# Fitting a nanobody to the helices of UspA

A helical protein surface poses an awkward chemical problem when greasy side chains lie next to acidic ones. A binder has to cover the former without stripping water from the latter and leaving their charges unpaired. The target here, the universal stress protein UspA from Micrococcaceae, presented such a surface to a nanobody.

Target sequence: MRIPDKKLRTVVLGYVLSPLGHAALEAAITECARRDAKLLVINSTRADRTVDKNYAFSDDLATLHSILQESGVTYEVRQFVSEQLASDDVIEAADEVDAELIVIGVRRRSPVGKMLMGSDSQRILLQADCNVLAVKA

Starting nanobody: QVQLVESGGGLVQPGGSLRLSCAASGSDSIKLIMGWYRQAPGEQRESVASMNLGGRTTYADSVKGRFTISRDNAKNTVALQMNSLKPEDTAVYYCHARIFFAGKLGNYWGQGTQVTVSS

The two are predicted to dock like this:
């Protein structure tokens, strides 16, 4: 009888540089602590963009690493500049690592009181093969 | 703006117990480390216990086995269960948090709550 190799559980975070992304980051770290899991942080932008506020550049990336280090979570950060959607990068990373959970941020309500969910969030909810935690800011 | 509000201090007999609580306010902040310091009259402020967001704890040697820190990340609260209290534990206890807020990591302090252990 073969005993399976021990495998770290992985939580994947789709991270954007915004208050929404920070709420999701906090929730993802908390889930990792509860699950004794590693955190894989995915931060993406498209190759054809000249400026993307959601993409973490050098100073913001250093800050993200400081947050993760002081939090005590085991982590990896992957940044993508690619031809595909940010949601595709998240879904593919989650499949690669056999993720237990994907964490994303969603807006609670629009200025007119309707619940808004962006196209990337909808794609992740519908196409991911694991549970998704949608964190409202 | 982040504010820390402590509660739970008071007067107890030696051997007694108290539970301190601290609530952190403020949206758009990440409370990376929450914990407790204390300061007795004429003494330097010293670390008592802390817990980071990932769940790792640290205790001063003088309180290990008697004090237990706990944290509710959903409510942004940290608590300190203090058992087997001694007169030496008499101090003002301060909530402390290491917080990411407004693009910066910083240290934040509560106003303090008095704990007195006396016959």
């Amino acid at each position: 009888m073969r005993i399976p190799d021990k495998k770290l559980r992985t939580v994947v975070l789709g991270y954007v540089l915004s208050p929404l992304g920070h709420a999701a980051l906090e929730a993802a770290i908390t889930e990792c602590a509860r699950r004794d899991a590693k955190l894989l942080v995915i931060n993406s932008t498209r190759a054809d963009r000249t400026v993307d506020k959601n993409y973490a550049f050098s100073d913001d990336l250093a800050t993200l690493h400081s947050i993760l280090q002081e939090s005590g979570v085991t982590y990896e950060v992957r940044q993508f500049v690619s031809e595909q959607l940010a949601s595709d990068d998240v879904i593919e990373a989650a499949d690669e690592v056999d993720a237990e959970l994907i964490v994303i941020g969603v807006r609670r309500r629009s200025p007119v009181g309707k619940m808004l969910m962006g196209s990337d969030s909808q794609r992740i909810l519908l196409q991911a093969d694991c549970n998704v935690l949608a964190v409202k800011a | 703006q982040v504010q820390l509000v402590e509660s739970g201090g008071g007067l107890v007999q030696p051997g007694g117990s108290l539970r301190l609580s601290c609530a952190a306010s403020g949206s758009d902040s990440i409370k990376l480390i929450m914990g407790w310091y204390r300061q007795a009259p004429g003494e330097q402020r010293e670390s008592v216990a802390s817990m980071n967001l990932g769940g790792r704890t640290t205790y001063a040697d003088s309180v290990k086995g008697r004090f237990t820190i706990s944290r509710d990340n959903a409510k942004n609260t940290v608590a300190l269960q203090m058992n087997s209290l001694k007169p030496e534990d008499t101090a003002v206890y301060y909530c402390h948090a290491r917080i990411f807020f407004a693009g910066k990591l910083g240290n934040y302090w509560g106003q303090g709550t008095q704990v007195t252990v006396s016959s």

Every structure and every effect on binding was computed rather than measured, with each verdict resting on how the predicted interface was judged. Residues are numbered sequentially along each chain, without an antibody numbering scheme, and CDR1, CDR2 and CDR3 are the nanobody's binding loops. Each mutant was built from and compared with the reference, the best design up to that point.

## Leucine 53 to threonine

The binder's Leu53, in CDR2, rested against the target's Ile29 and Ser71. With threonine there, the mutant was likely a far poorer binder than the reference. No reliable bound arrangement emerged. Threonine is shorter and more polar, so it probably covered Ile29 less well.

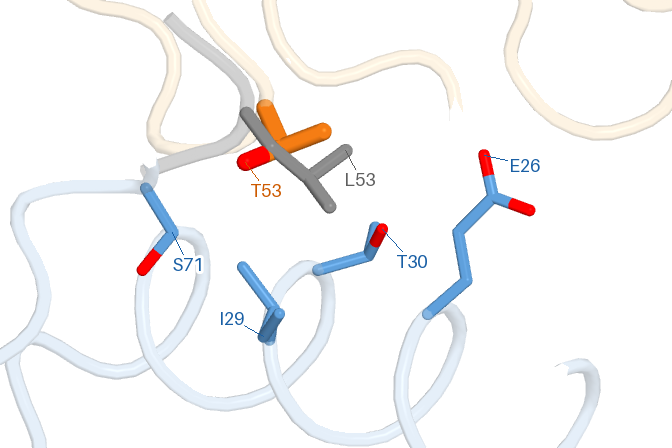
Leucine 53 to threonine, with the old side chain gray, the new one orange, and target residues Glu26, Ile29, Thr30 and Ser71 blue. Here and below, any dashes link polar atoms that lie close in one sampled model; a bond that most other predictions lack is treated as absent in the text.

## Isoleucine 30 to serine

In CDR1, the binder's Ile30 touched the target's His22 and Glu26. The serine form was predicted to perform far worse than the reference. It could not be placed with confidence, perhaps because serine offered too little nonpolar surface to lie against the helix.

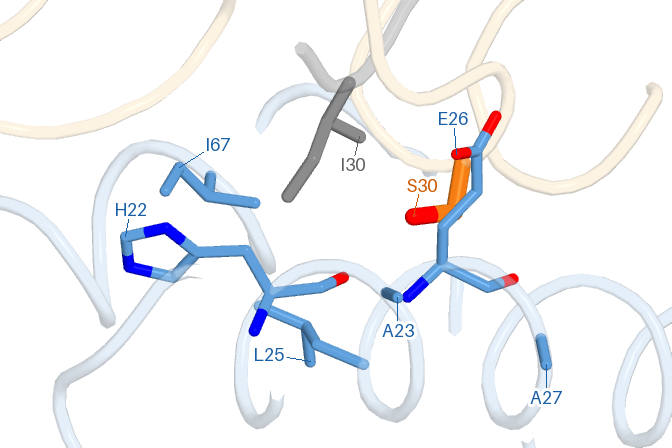
Isoleucine 30 to serine, overlaid on the reference pose near target His22 and Glu26.

## Arginine 98 to tyrosine

Arg98, in the binder's CDR3, formed a salt bridge with the target's Glu70. Due to the change to tyrosine, the modelled interaction was severely undermined. The complex became uncertain, plausibly because a neutral ring could not replace the charge pairing.

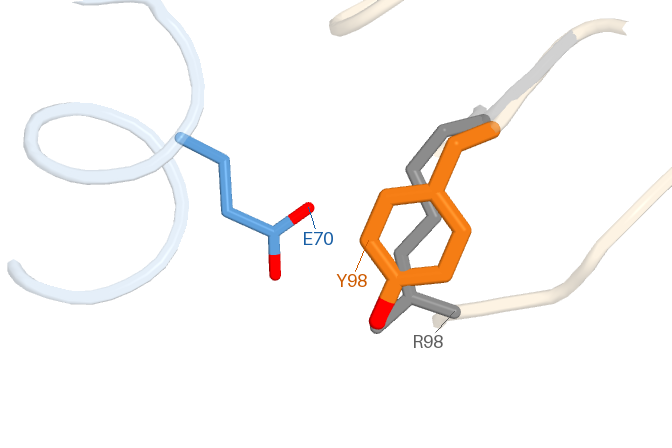
Arginine 98 to tyrosine, overlaid on the reference pose beside target Glu70.

## Asparagine 52 to aspartate

The binder's Asn52, in CDR2, lay against the target's Ser71 and hydrogen-bonded to its backbone. With aspartate introduced, predicted affinity fell. Asp52 only grazed Ser71, and the binder's Gly54 lost its backbone hydrogen bond to that residue, although binder Asp28 gained a bond to target His22. Aspartate lacks asparagine's hydrogen-bond donor, which may have loosened the loop.

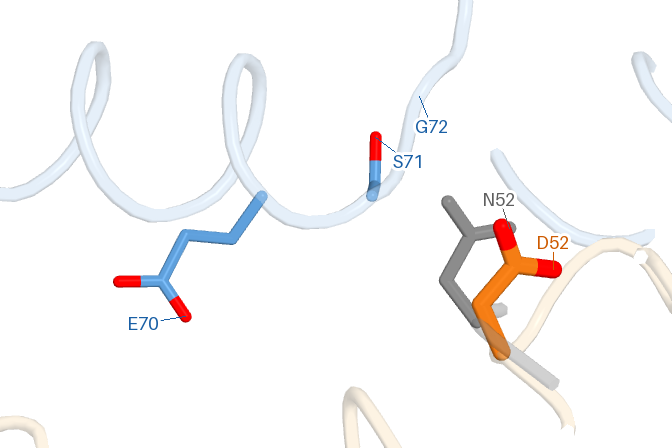
Asparagine 52 to aspartate, with target Glu70, Ser71 and Gly72.

## Arginine 98 to lysine

This mutation put lysine in place of the binder's Arg98, the partner of target Glu70. Computed binding was much lower, with no dependable pose. Positive charge alone was apparently insufficient, and arginine's longer reach and forked hydrogen-bonding tip may have mattered.

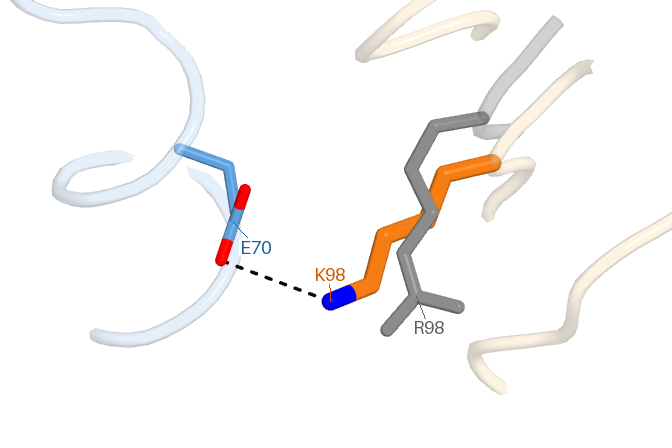
Arginine 98 to lysine, beside target Glu70.

## Lysine 31 to phenylalanine, glycine 54 to lysine, phenylalanine 100 to tryptophan

In the binder, Lys31 had no steady partner, Gly54 bonded to the backbone of target Ser71, and Phe100 leaned on target His22, Thr63 and Ile67. The triple mutant was likely a much poorer binder than the reference. Its position on the target was unresolved. Extra bulk at 54 or 100 could have crowded the interface, but no single mutation could be blamed.

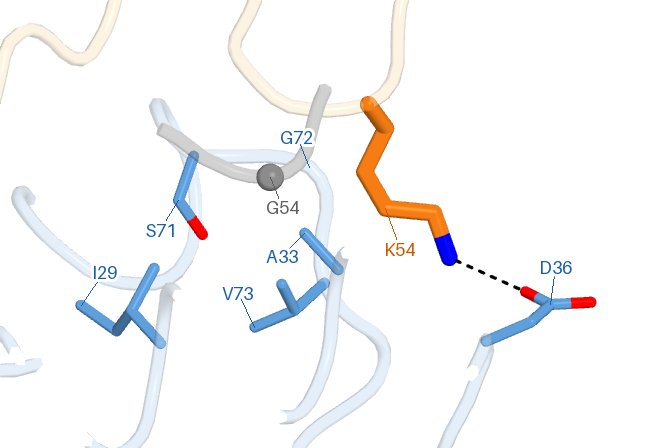
Glycine 54 to lysine, with target residues including Ala33, Ser71 and Gly72.

## Glycine 55 to leucine

Gly55, in the binder's CDR2, made no lasting contact with the target. The leucine form was predicted to perform better, and it became the reference. Leu55 reached the target's Ala33, suggesting a useful extension of the nonpolar contact. Binder Asp28 also gained a hydrogen bond to target His22.

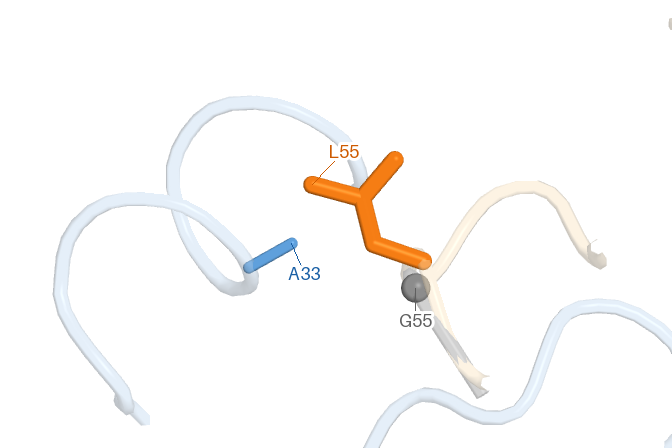
Glycine 55 to leucine, beside target Ala33.

## Glycine 54 to arginine

The binder's Gly54 held target Ser71 through a backbone-to-backbone hydrogen bond. Changing it to arginine undermined the modelled interaction. Arg54 touched the target's Ala33 and Gly72 and bonded to the Gly72 backbone, while binder Lys31 and Leu53 gained polar contacts with target Glu26 and Thr30, respectively. However, binder Asn52 no longer nestled against Ser71, and binder Leu55 left Ala33. The long side chain may have cost its neighbors more than it added.

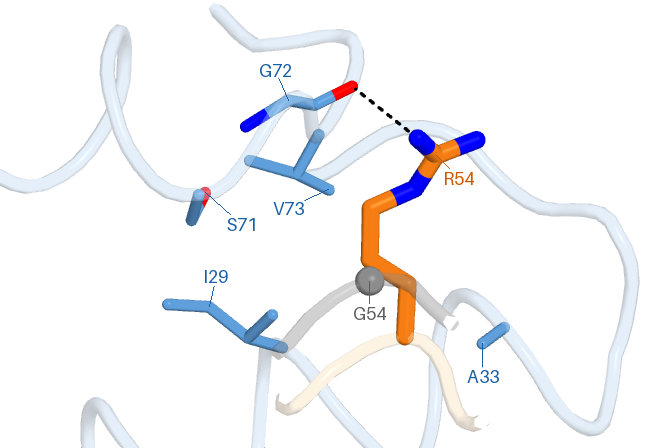
Glycine 54 to arginine, near target Ala33, Ser71 and Gly72.

## Aspartate 28 to threonine, isoleucine 33 to valine, leucine 53 to phenylalanine

Binder Asp28 touched target Pro19 and bonded to His22, binder Ile33 brushed target Glu70, and binder Leu53 met target Glu26, Ile29 and Ser71. With all three mutations introduced, predicted affinity rose, and this mutant became the reference.

Phe53 spread across the target's Ile29, Thr30, Ala33 and Ser71, adding a backbone hydrogen bond to Ser71. Thr28 and Val33 only skimmed the target. Binder Ile30 left target His22, gaining contact with Ile29 and a backbone hydrogen bond to Glu26. Binder Leu105 moved from target Ser66 to Ile67, and binder Leu55 lost target Ala33. The broad aromatic ring was a plausible contributor, though this mutant could not separate the three changes.

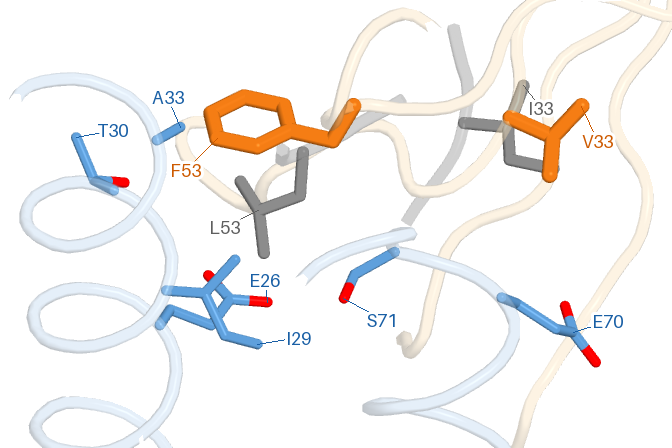
Leucine 53 to phenylalanine and isoleucine 33 to valine, near target Ile29, Thr30, Ala33, Glu70 and Ser71.

## Serine 29 to leucine

The binder's Ser29, in CDR1, made only glancing contact with target Glu26. For the leucine mutant, expected binding was far lower, and no convincing complex formed. So faint an original contact did not explain the loss, although a larger side chain might have distorted the loop.

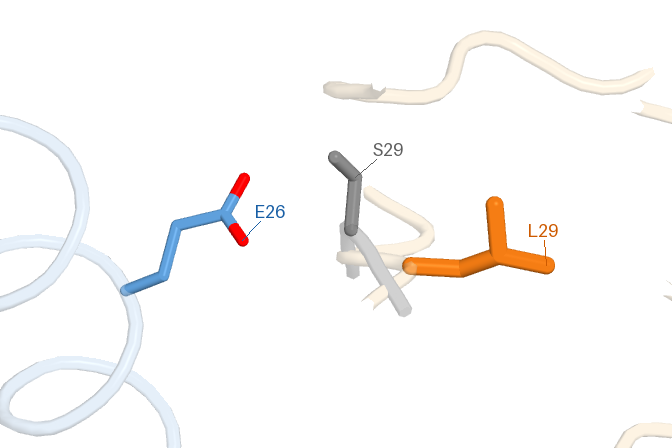
Serine 29 to leucine, overlaid on the reference pose beside target Glu26.

## Serine 29 to threonine, isoleucine 30 to glutamate, leucine 105 to lysine

Binder Ser29 grazed target Glu26, binder Ile30 engaged target Glu26 and Ile29, and Leu105 in CDR3 covered target Ile67. Together, the mutations likely made a far poorer binder than the reference, with no trustworthy pose. Two nonpolar contacts had become charged, one bringing an acid near Glu26. Either could have hurt, as could the threonine.

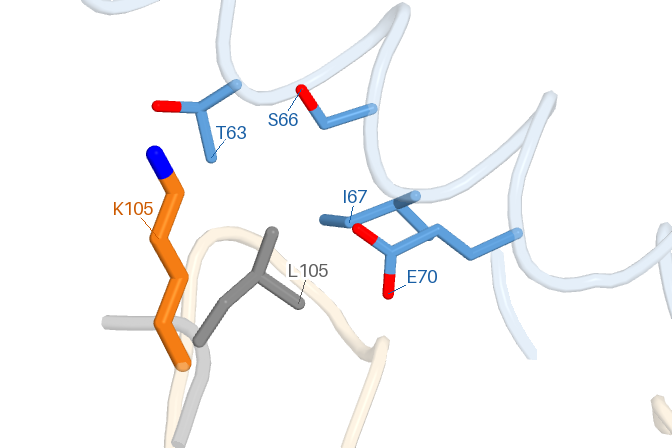
Leucine 105 to lysine, overlaid on the reference pose near target Thr63, Ser66, Ile67 and Glu70.

## Phenylalanine 53 to aspartate

The binder's Phe53 spanned target Ile29, Thr30, Ala33 and Ser71. The aspartate form was predicted to perform far worse than the reference. It found no clear seat on the target, probably because a small, charged group is costly to bury against a largely nonpolar patch.

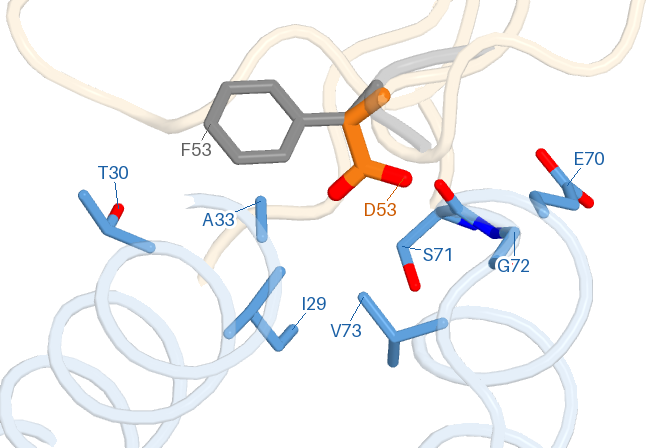
Phenylalanine 53 to aspartate, overlaid on the reference pose near target Ile29, Thr30, Ala33 and Ser71.

## Glycine 54 to serine

The binder's Gly54 still made just its backbone hydrogen bond with target Ser71. Due to the change to serine, the modelled interaction was reinforced, and the mutant became the reference. Ser54 kept that bond, touched target Gly72, and added hydrogen bonds to the backbone of Ser71, Gly72 and Val73. Here a target helix gave way to a loop, where backbone groups often lack partners. A small hydroxyl seemed able to satisfy them without the disturbance arginine had caused.

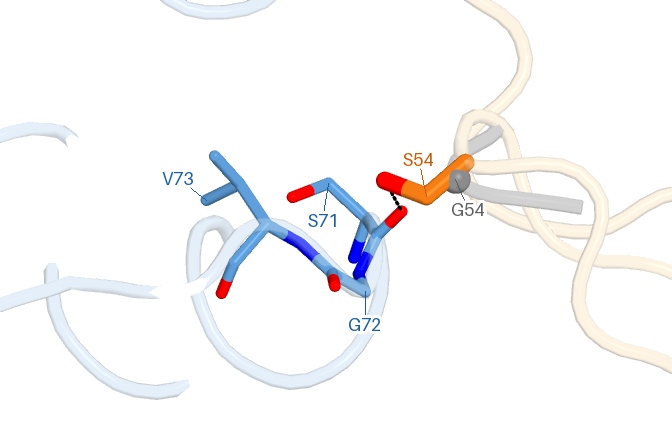
Glycine 54 to serine, with target Ser71, Gly72 and Val73.

## Leucine 32 to lysine, phenylalanine 53 to threonine, arginine 56 to glutamine

Binder Leu32 sat against target Ile67, Glu70 and Ser71, binder Phe53 covered the patch around target Ile29, and binder Arg56 had no regular partner. With these mutations introduced, predicted affinity fell sharply. The binding mode was uncertain. Losing two hydrophobic contacts was the likely cause, though the individual effects remained unknown.

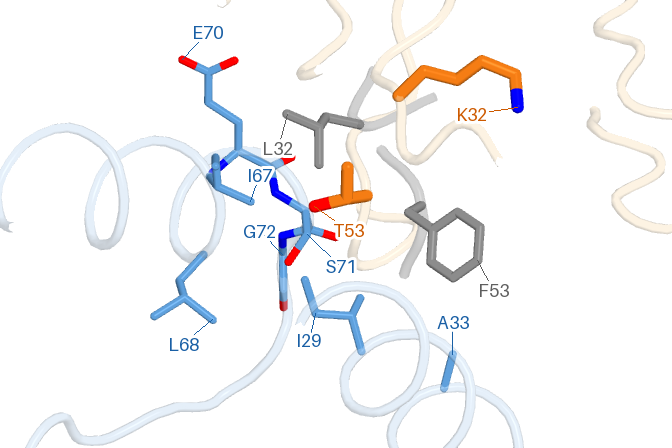
Phenylalanine 53 to threonine and leucine 32 to lysine, overlaid on the reference pose near target Ile29, Ile67, Glu70 and Ser71.

## Phenylalanine 53 to leucine

This mutation returned the binder's Phe53, which touched target Ile29, Thr30, Ala33 and Ser71, to the original leucine. Computed binding was much lower. Leu53 kept Ile29 and Ser71, including the backbone hydrogen bond, but missed Thr30 and Ala33. This isolated the value of phenylalanine, at least in this background, and pointed to its wider coverage as the reason.

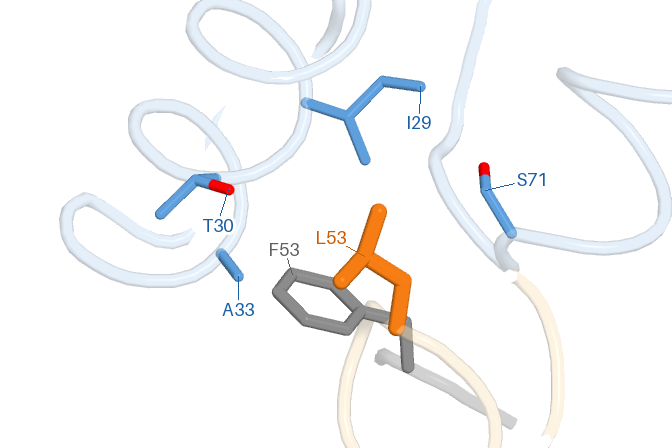
Phenylalanine 53 to leucine, with target Ile29, Thr30, Ala33 and Ser71.

## Leucine 105 to aspartate

The binder's Leu105 lay against target Ile67. With aspartate there, the mutant was likely a far poorer binder than the reference. Asp105 made no stable contact, and the nanobody shifted on the target. A carboxylate presumably preferred water to the hydrocarbon of Ile67.

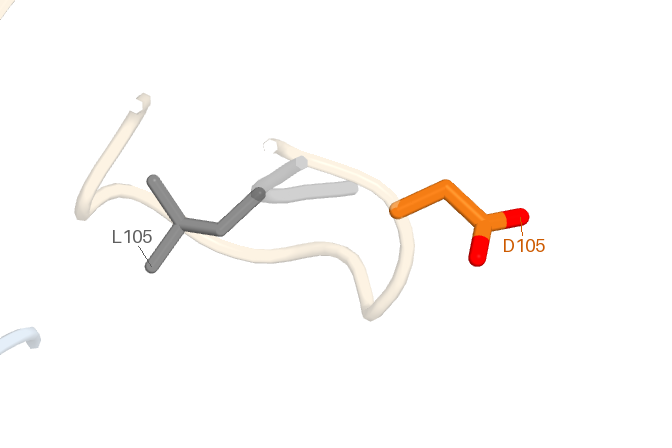
Leucine 105 to aspartate, with the reference binder overlaid on the mutant's pose and no target residue near enough to draw.

## What the predictions favored

The best design overall: QVQLVESGGGLVQPGGSLRLSCAASGSTSIKLVMGWYRQAPGEQRESVASMNFSLRTTYADSVKGRFTISRDNAKNTVALQMNSLKPEDTAVYYCHARIFFAGKLGNYWGQGTQVTVSS

It carried aspartate 28 to threonine, isoleucine 33 to valine, leucine 53 to phenylalanine, glycine 54 to serine and glycine 55 to leucine. Its interface was modelled with confidence, and it was predicted to bind far better than the starting nanobody.

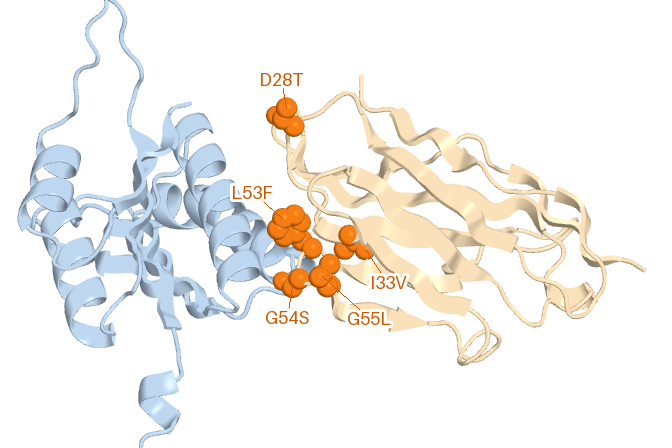
The whole final complex, with the target pale blue, the binder pale orange, and side chains that differ from the start as orange spheres.

The predictions favored hydrophobic cover for the target's helices: a broad aromatic ring at binder position 53 over Ile29, Thr30 and Ala33, and aliphatic side chains at 30 and 105 against Ile29 and Ile67. The binder's Leu32 and Phe100 also covered Ile67, though neither was mutated alone. Leucine at 55 helped when introduced, but its contact did not persist.

Among the binder's polar contacts, the predictions favored arginine at 98 for target Glu70, asparagine over aspartate at 52, and a small hydroxyl at 54 for the target backbone from Ser71 to Val73. They argued against small polar residues at 30 and 53, acids at 53 and 105, long basic side chains at 54, leucine at 29, and even the seemingly mild swap to lysine at 98.